Student: The target is a WGR domain-containing protein from Nocardiopsaceae: MDDGEDDDRHEAAAHIEWQKQGVWLVLWGSYTRRFWAYARWPVPRGGAVVSGVDADALYAEMRRVEREHGFLRWRHGSG

The starting antibody Fv, numbered sequentially along each chain, is: VH: QITLKESGPTLVKPTQTLTLTCTVSGFSLKFNGVNWIRQPPGKALEWLGVIGIYNYKRYNAAFMSRLTITKDNSKNQVVLTMNNMDPVDTATYYCARRAGGFMPFVIDYWGQGTLVTVSS VL: DIQMTQSPSSLSASVGDRVTITCKASQDIDDELAWYQQKPGKAPKLLIYDATNRFTGVPDRFSGSGYGTDFTFTISSLQPEDIATYFCQQYYSYPYTFGQGTKLEIK

Predicted complex (target, then binder):
């Protein structure tokens, strides 16, 4: 677990969002001590919210949702 | 331009500690991970470990008792330390970037490698 | 640990030939598999990630397919500069593991 300040984690969240080209809103939760990601792409029935205790855990959850709910098909159209 | 470069080459004696420094350019260590991988002569590549965002670390269990990976984001350096070296640890050692975004966990750019020879 | 088994261990082909290399994982790894090219004395270069996606700058003649445990790497028309050893690698779970490699030679 990273021992860094909350400022560093807010910066990491912004960078993860940038790496995902803004298709996820990514935040550091100071109270929960977790990264959170909120899908900005159409996920069935109310979207998707995932979290992770660190960036790797968050990436894994975003990847699971992207694969499970057809993110690449949406981004490239019906195929 | 993404580059990684390992220090060396290095000759160490059995039981001594290996220290290798990977200097990176073209990306930020604050937001990107770095793997260490080695290749013994004539054998398959072996993953040693990774240091990720916020000093998150994972080591291969086979090396975990004697392996430490650290970094200094401001110097663009990642350091591998491996204790109690043995002749079987003779190999080319690579540092390599772990991608993010839509390629999470993928190793995308490698250093040129550095030869580490362990002998009396 | 997930064992990655490549075949063949070596192969010889002519310029223009279609070359196929296979990689089998000891357990299901979804599509979390990469293919690398390594020329003698050089570091590996990423060619394919997520089993099927070409990395940036990789020529169209290189492709990958597969899901689960059985994966295939193809060079559609072999070029002289493709002489190298080719490796697969899984990143589904730690520790990451590599195939033993396939040495490709031109006749």
């Amino acid at each position: 677990m990273d021992d860094g300040e909350d400022d560093d984690r807010h910066e990491a969240a912004a960078h993860i969002e940038w790496q995902k080209q803004g298709v996820w809103l990514v935040l550091w939760g100071s109270y929960t001590r977790r990264f959170w990601a909120y899908a900005r792409w159409p996920v069935p029935r109310g979207g998707a919210v995932v979290s992770g205790v660190d960036a790797d855990a968050l990436y894994a959850e975003m990847r699971r949702v992207e694969r499970e709910h057809g993110f690449l098909r949406w981004r490239h159209g019906s195929g | 331009q993404i580059t990684l470069k390992e220090s060396g080459p290095t000759l160490v004696k059995p039981t001594q500690t290996l220290t290798l420094t990977c200097t990176v350019s073209g990306f930020s260590l604050k937001f990107n991970g770095v793997n260490w991988i080695r290749q013994p002569p004539g054998k398959a590549l072996e993953w040693l470990g990774v240091i990720g965002i916020y000093n998150y670390k994972r080591y291969n269990a086979a090396f975990m008792s004697r392996l430490t990976i650290t970094k200094d984001n401001s110097k663009n350096q990642v350091v591998l330390t491996m204790n109690n070296m043995d002749p079987v640890d003779t190999a080319t050692y690579y540092c390599a970037r772990r991608a993010g975004g839509f390629m999470p966990f993928v190793i995308d750019y490698w250093g040129q490698g550095t030869l580490v020879t362990v002998s009396s | 640990d997930i064992q990655m088994t490549q075949s063949p261990s070596s192969l010889s082909a002519s310029v223009g030939d279609r070359v196929t290399i296979t990689c089998k994982a000891s357990q299901d790894i979804d599509d979390e598999l990469a293919w690398y090219q390594q020329k003698p004395g050089k570091a590996p270069k990423l060619l394919i990630y997520d089993a099927t996606n070409r990395f940036t700058g990789v020529p169209d003649r290189f492709s990958g397919s597969g899901y689960g445990t059985d994966f295939t790497f193809t060079i559609s028309s072999l070029q002289p500069e493709d002489i190298a050893t080719y490796f697969c690698q899984q990143y589904y779970s730690y520790p990451y593991t590599f195939g033993q490699g396939t040495k490709l030679e031109i006749k």

What does the site look like?

Tutor: It is mostly helical. The heavy-chain loops meet the target from Asp8 to His15, around Lys20, and along Asp56, Tyr59 and Ala60. Acidic light-chain residues face the target's Arg63 and Arg67. Every structure and binding effect here is computed, not measured.

Student: With the start as the reference, what do heavy-chain lysine 30 to asparagine and glycine 101 to leucine do?

Tutor: They bring a large predicted loss. In the reference, Lys30 forms salt bridges with target Asp8 and Glu11, and the Gly101 backbone hydrogen-bonds to target Lys20 and Tyr59. The mutant cannot be placed reliably, so lost charge pairing and crowding by leucine are only possibilities.

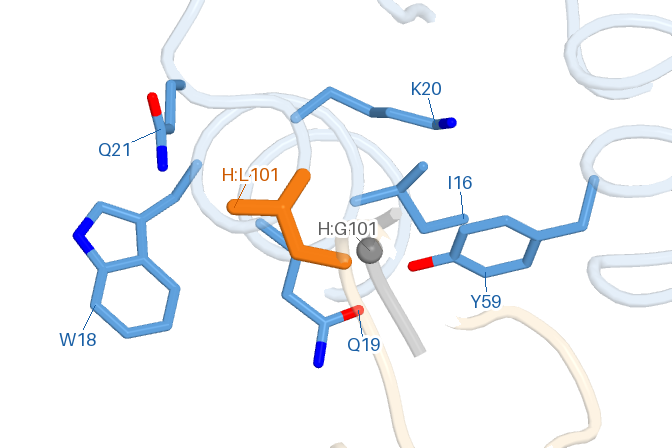
Heavy-chain glycine 101 to leucine is overlaid on the reference pose near target Gln19, Lys20 and Tyr59, with the old residue gray, the new orange and the target blue. These views use one predicted model apiece and draw its polar contacts as dashes; the discussion ignores those that don't recur across predictions.

Student: What about heavy-chain tyrosine 54 to phenylalanine with tyrosine 56 to asparagine?

Tutor: A large predicted gain makes this the reference. In CDR-H2, Phe54 still rests against target Asp8, Arg9 and Ala12, without tyrosine's hydrogen bonds to the backbone. Asn56 trades packing on target Asp54 and Asp56 for a hydrogen bond to Asp54. A small amide may suit that acidic patch, but neither substitution can take sole credit.

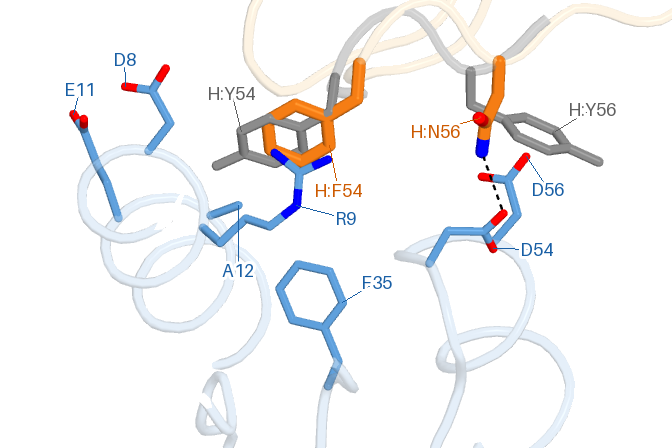
Heavy-chain tyrosine 54 to phenylalanine and tyrosine 56 to asparagine, near target Asp8, Ala12, Asp54 and Asp56.

Student: And heavy-chain glycine 100 to tyrosine with light-chain aspartate 50 to alanine?

Tutor: That is a predicted gain, and both carry forward. Gly100, in CDR-H3, only grazes the target, whereas Tyr100 lies against target Asp56 and Tyr59 and hydrogen-bonds to that aspartate. Ala50 gives up a salt bridge to target Arg67. The added packing may outweigh this, though the effects are not separated.

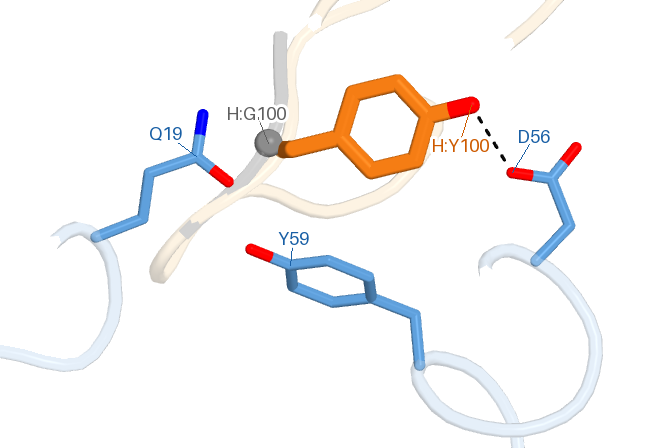
Heavy-chain glycine 100 to tyrosine, beside target Gln19, Asp56 and Tyr59.

Student: How do heavy-chain phenylalanine 54 to leucine and proline 104 to aspartate fare?

Tutor: Predicted binding is about unchanged, so the reference stays. Leu54 keeps target Asp8 and Arg9 but loses Ala12 and Phe35. Asp104 gives up proline's contact with target Tyr59 and forms salt bridges with Lys20 and Arg63, perhaps offset by repulsion from the target's nearby Glu66.

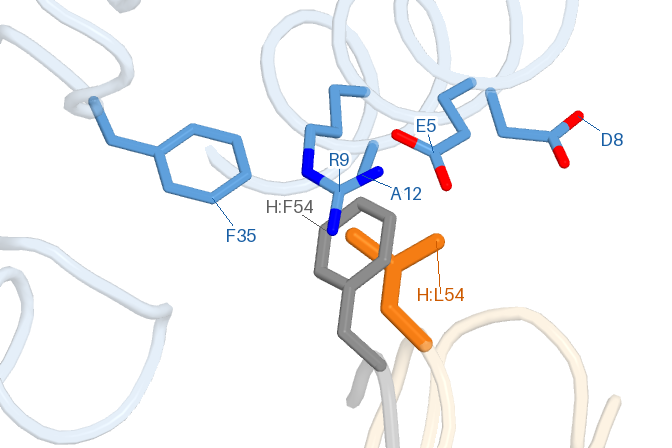
Heavy-chain phenylalanine 54 to leucine, near target Asp8, Arg9, Ala12 and Phe35.

Student: What about heavy-chain glycine 101 to alanine with phenylalanine 105 to arginine?

Tutor: The predicted loss is large, and no dependable pose emerges. Phe105 normally covers target Asp56, Tyr59 and Ala60. Arginine may replace that ring poorly, or alanine's methyl may disturb the backbone hydrogen bonds at heavy-chain 101.

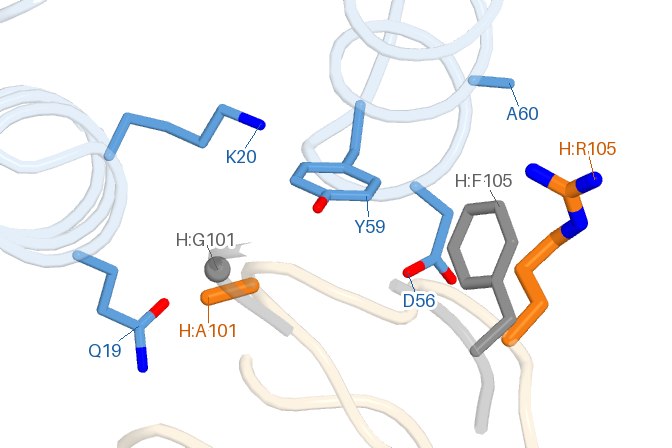
Heavy-chain glycine 101 to alanine and phenylalanine 105 to arginine, near target Lys20, Asp56, Tyr59 and Ala60.

Student: Suppose heavy-chain phenylalanine 105 to arginine comes with phenylalanine 102 to leucine.

Tutor: Again there is a large predicted loss. The reference's Phe102 touches target Lys20, Gln21, Val23, Phe71 and Arg75. Leucine might not span that surface, but the mutant's placement is uncertain, and Arg105 alone could be responsible.

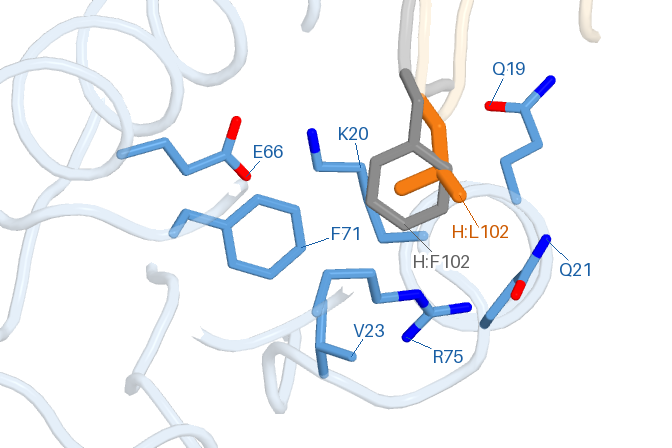
Heavy-chain phenylalanine 102 to leucine, among target Lys20, Gln21, Val23 and Phe71.

Student: And heavy-chain tyrosine 100 to tryptophan alone?

Tutor: It causes a large predicted loss. Tryptophan keeps the packing and reaches target Gln19, but loses the hydrogen bond to target Asp56. Light-chain Glu32 also switches from target Arg67 to Arg63, so the bulkier ring may shift the interface.

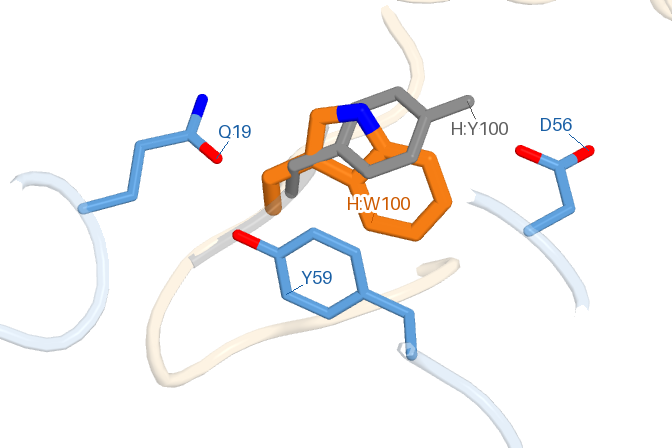
Heavy-chain tyrosine 100 to tryptophan, beside target Gln19, Asp56 and Tyr59.

Student: What follows from heavy-chain phenylalanine 105 to methionine with light-chain aspartate 31 to tyrosine?

Tutor: A large predicted loss follows, with no trustworthy model of the complex. The mutant removes both the ring lying against target Tyr59 and a charge paired with target Arg63. Either could matter.

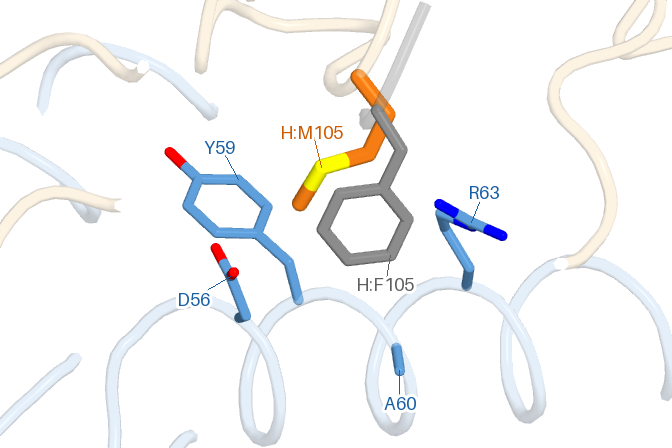
Heavy-chain phenylalanine 105 to methionine, near target Asp56, Tyr59, Ala60 and Arg63.

Student: And heavy-chain phenylalanine 105 to leucine with light-chain glutamate 32 to alanine?

Tutor: This pair also shows a large predicted loss, and its pose is unresolved. Leucine is hydrophobic but lacks phenylalanine's flat face, while alanine cannot keep Glu32's salt bridge to target Arg67. Their separate costs are unknown.

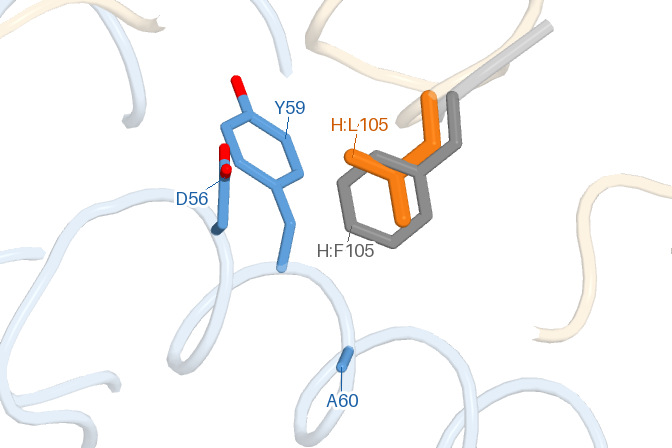
Heavy-chain phenylalanine 105 to leucine, near target Asp56, Tyr59 and Ala60.

Student: What does heavy-chain phenylalanine 31 to glutamine do?

Tutor: It gives a predicted loss. Phe31, in CDR-H1, lies along target Glu11, Ala12 and His15. Glutamine keeps only His15 and adds a backbone hydrogen bond to target Gln19, while heavy-chain Lys30 loses its salt bridge to target Glu11. This helix face seems to prefer a nonpolar ring.

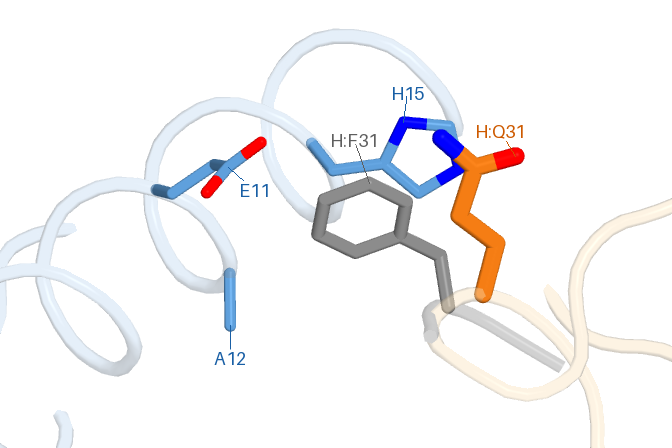
Heavy-chain phenylalanine 31 to glutamine, beside target Glu11, Ala12 and His15.

Student: How about heavy-chain asparagine 32 to glycine with phenylalanine 54 to tyrosine?

Tutor: The prediction is roughly level, and the reference holds. Asn32 only brushes target Gln19, so glycine has little contact to lose. Tyr54 keeps target Ala12 and hydrogen-bonds to His15, possibly compensating for lost packing on Asp8, Arg9 and Phe35.

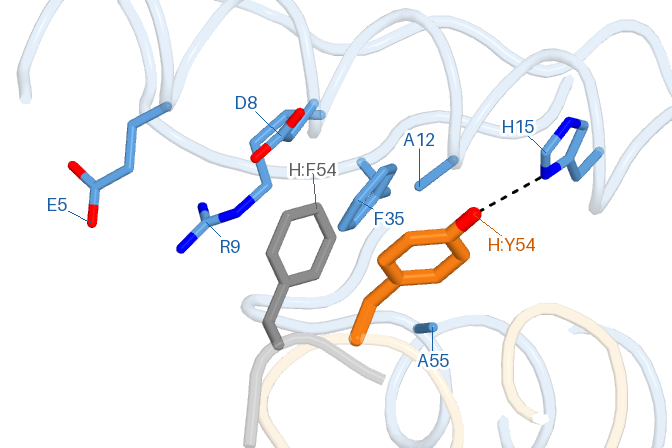
Heavy-chain phenylalanine 54 to tyrosine, near target Asp8, Ala12, His15 and Phe35.

Student: And heavy-chain phenylalanine 31 to tyrosine with phenylalanine 102 to tyrosine?

Tutor: Together they produce a large predicted loss. Tyr31 leaves target Glu11 and Ala12, resting on His15 and Trp18. Tyr102 hydrogen-bonds to target Gln21, Arg75 and the Lys20 backbone but loses Val23. Heavy-chain Phe54 also sheds much of its packing. The new hydrogen bonds apparently do not repay the disturbed fit.

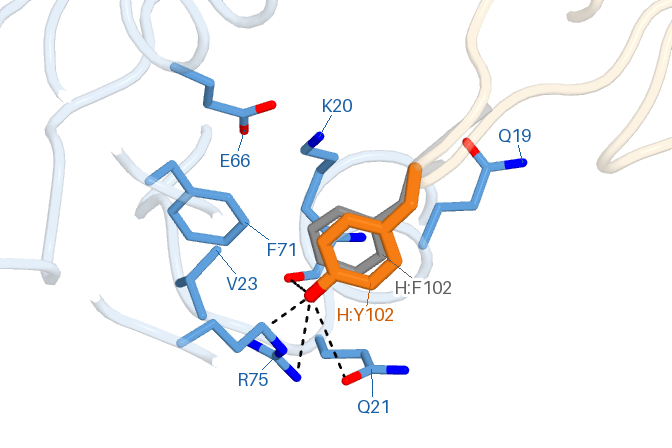
Heavy-chain phenylalanine 102 to tyrosine, among target Lys20, Gln21, Phe71 and Arg75.

Student: What about heavy-chain phenylalanine 54 to leucine by itself?

Tutor: That yields a predicted gain and becomes the reference. Leu54 touches the same target residues, Asp8, Arg9, Ala12 and Phe35, so its contacts do not explain the result. Elsewhere, light-chain Glu32 gains a salt bridge to target Arg63, while heavy-chain Asn56 loses its bond to target Asp54. The comparison suggests that heavy-chain Asp104 cancels leucine's benefit in the earlier pair.

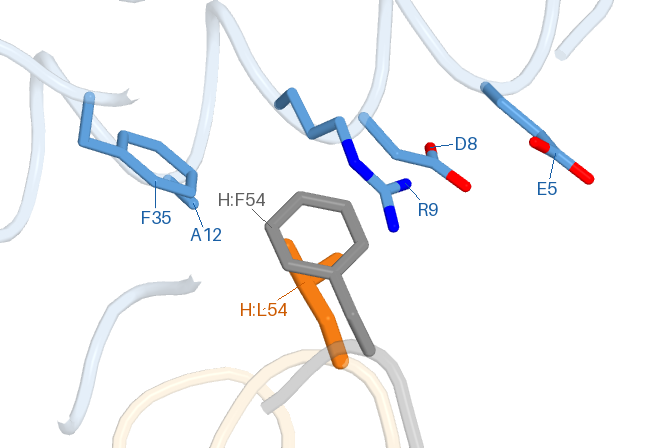
Heavy-chain phenylalanine 54 to leucine, beside target Asp8, Arg9, Ala12 and Phe35.

Student: And heavy-chain phenylalanine 102 to tyrosine alone?

Tutor: The result is a predicted loss. Phenylalanine nestles among target Lys20, Gln21, Val23 and Phe71, whereas tyrosine merely skims Gln19. The hydroxyl seems hard to accommodate without sacrificing packing.

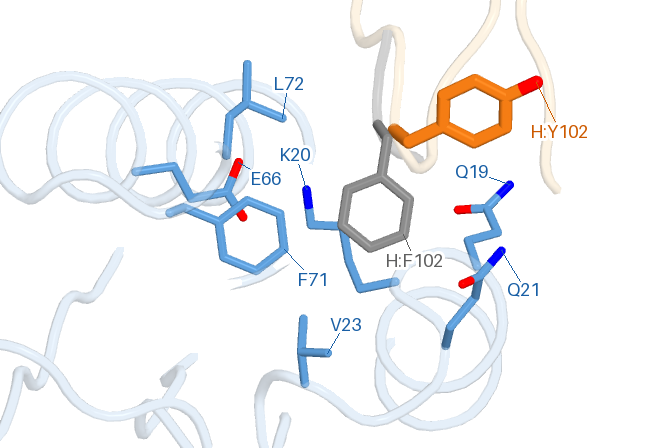
Heavy-chain phenylalanine 102 to tyrosine, near target Gln19, Lys20, Val23 and Phe71.

Student: What does heavy-chain tyrosine 100 to asparagine do?

Tutor: It is about neutral in the prediction, so Tyr100 stays. Asparagine contacts target Gln19 and Tyr59 without bonding to Asp56. That hydrogen bond therefore looks dispensable, and tryptophan's penalty more likely reflects bulk.

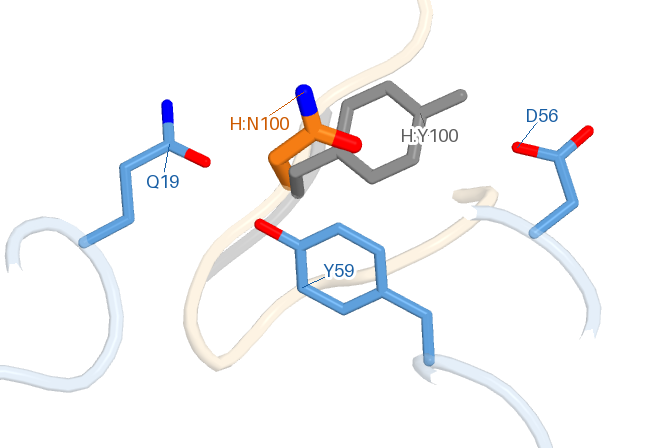
Heavy-chain tyrosine 100 to asparagine, beside target Gln19, Asp56 and Tyr59.

Student: Which design ranks highest overall?

Tutor: The one with heavy-chain Leu54, Asn56 and Tyr100 and light-chain Ala50. It has a confidently modelled interface and a large predicted gain over the start: VH: QITLKESGPTLVKPTQTLTLTCTVSGFSLKFNGVNWIRQPPGKALEWLGVIGILNNKRYNAAFMSRLTITKDNSKNQVVLTMNNMDPVDTATYYCARRAYGFMPFVIDYWGQGTLVTVSS VL: DIQMTQSPSSLSASVGDRVTITCKASQDIDDELAWYQQKPGKAPKLLIYAATNRFTGVPDRFSGSGYGTDFTFTISSLQPEDIATYFCQQYYSYPYTFGQGTKLEIK

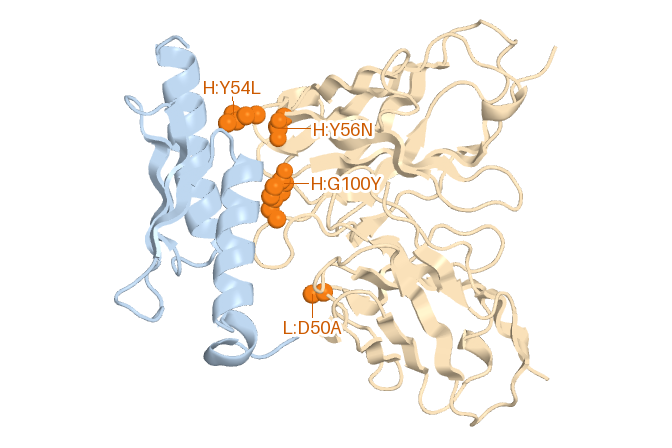
The whole final complex, with the target pale blue, the binder pale orange and side chains that differ from the start as orange spheres.

Student: So what does this target want from a binder?

Tutor: The predictions favor nonpolar packing from the heavy chain: Phe31 and Leu54 along the helix bearing target Asp8 to His15, and Phe102 against target Val23 and Phe71. Single substitutions support each choice. Heavy-chain 100 accepts tyrosine or asparagine against target Tyr59.

They also favor keeping heavy-chain Gly101 for its backbone hydrogen bonds, and Pro104 and Phe105 for packing, although these change only in pairs. Complementary polar groups surround that core. Heavy-chain Lys30 meets target Glu11, heavy-chain Asn56 and Arg98 meet target Asp56, and light-chain Asp30, Asp31 and Glu32 face target Arg63 and Arg67.

On the heavy chain, the predictions argue against tryptophan at 100, glutamine at 31 and tyrosine at 102 and, less directly, against enlarging Gly101 or replacing the ring at 105.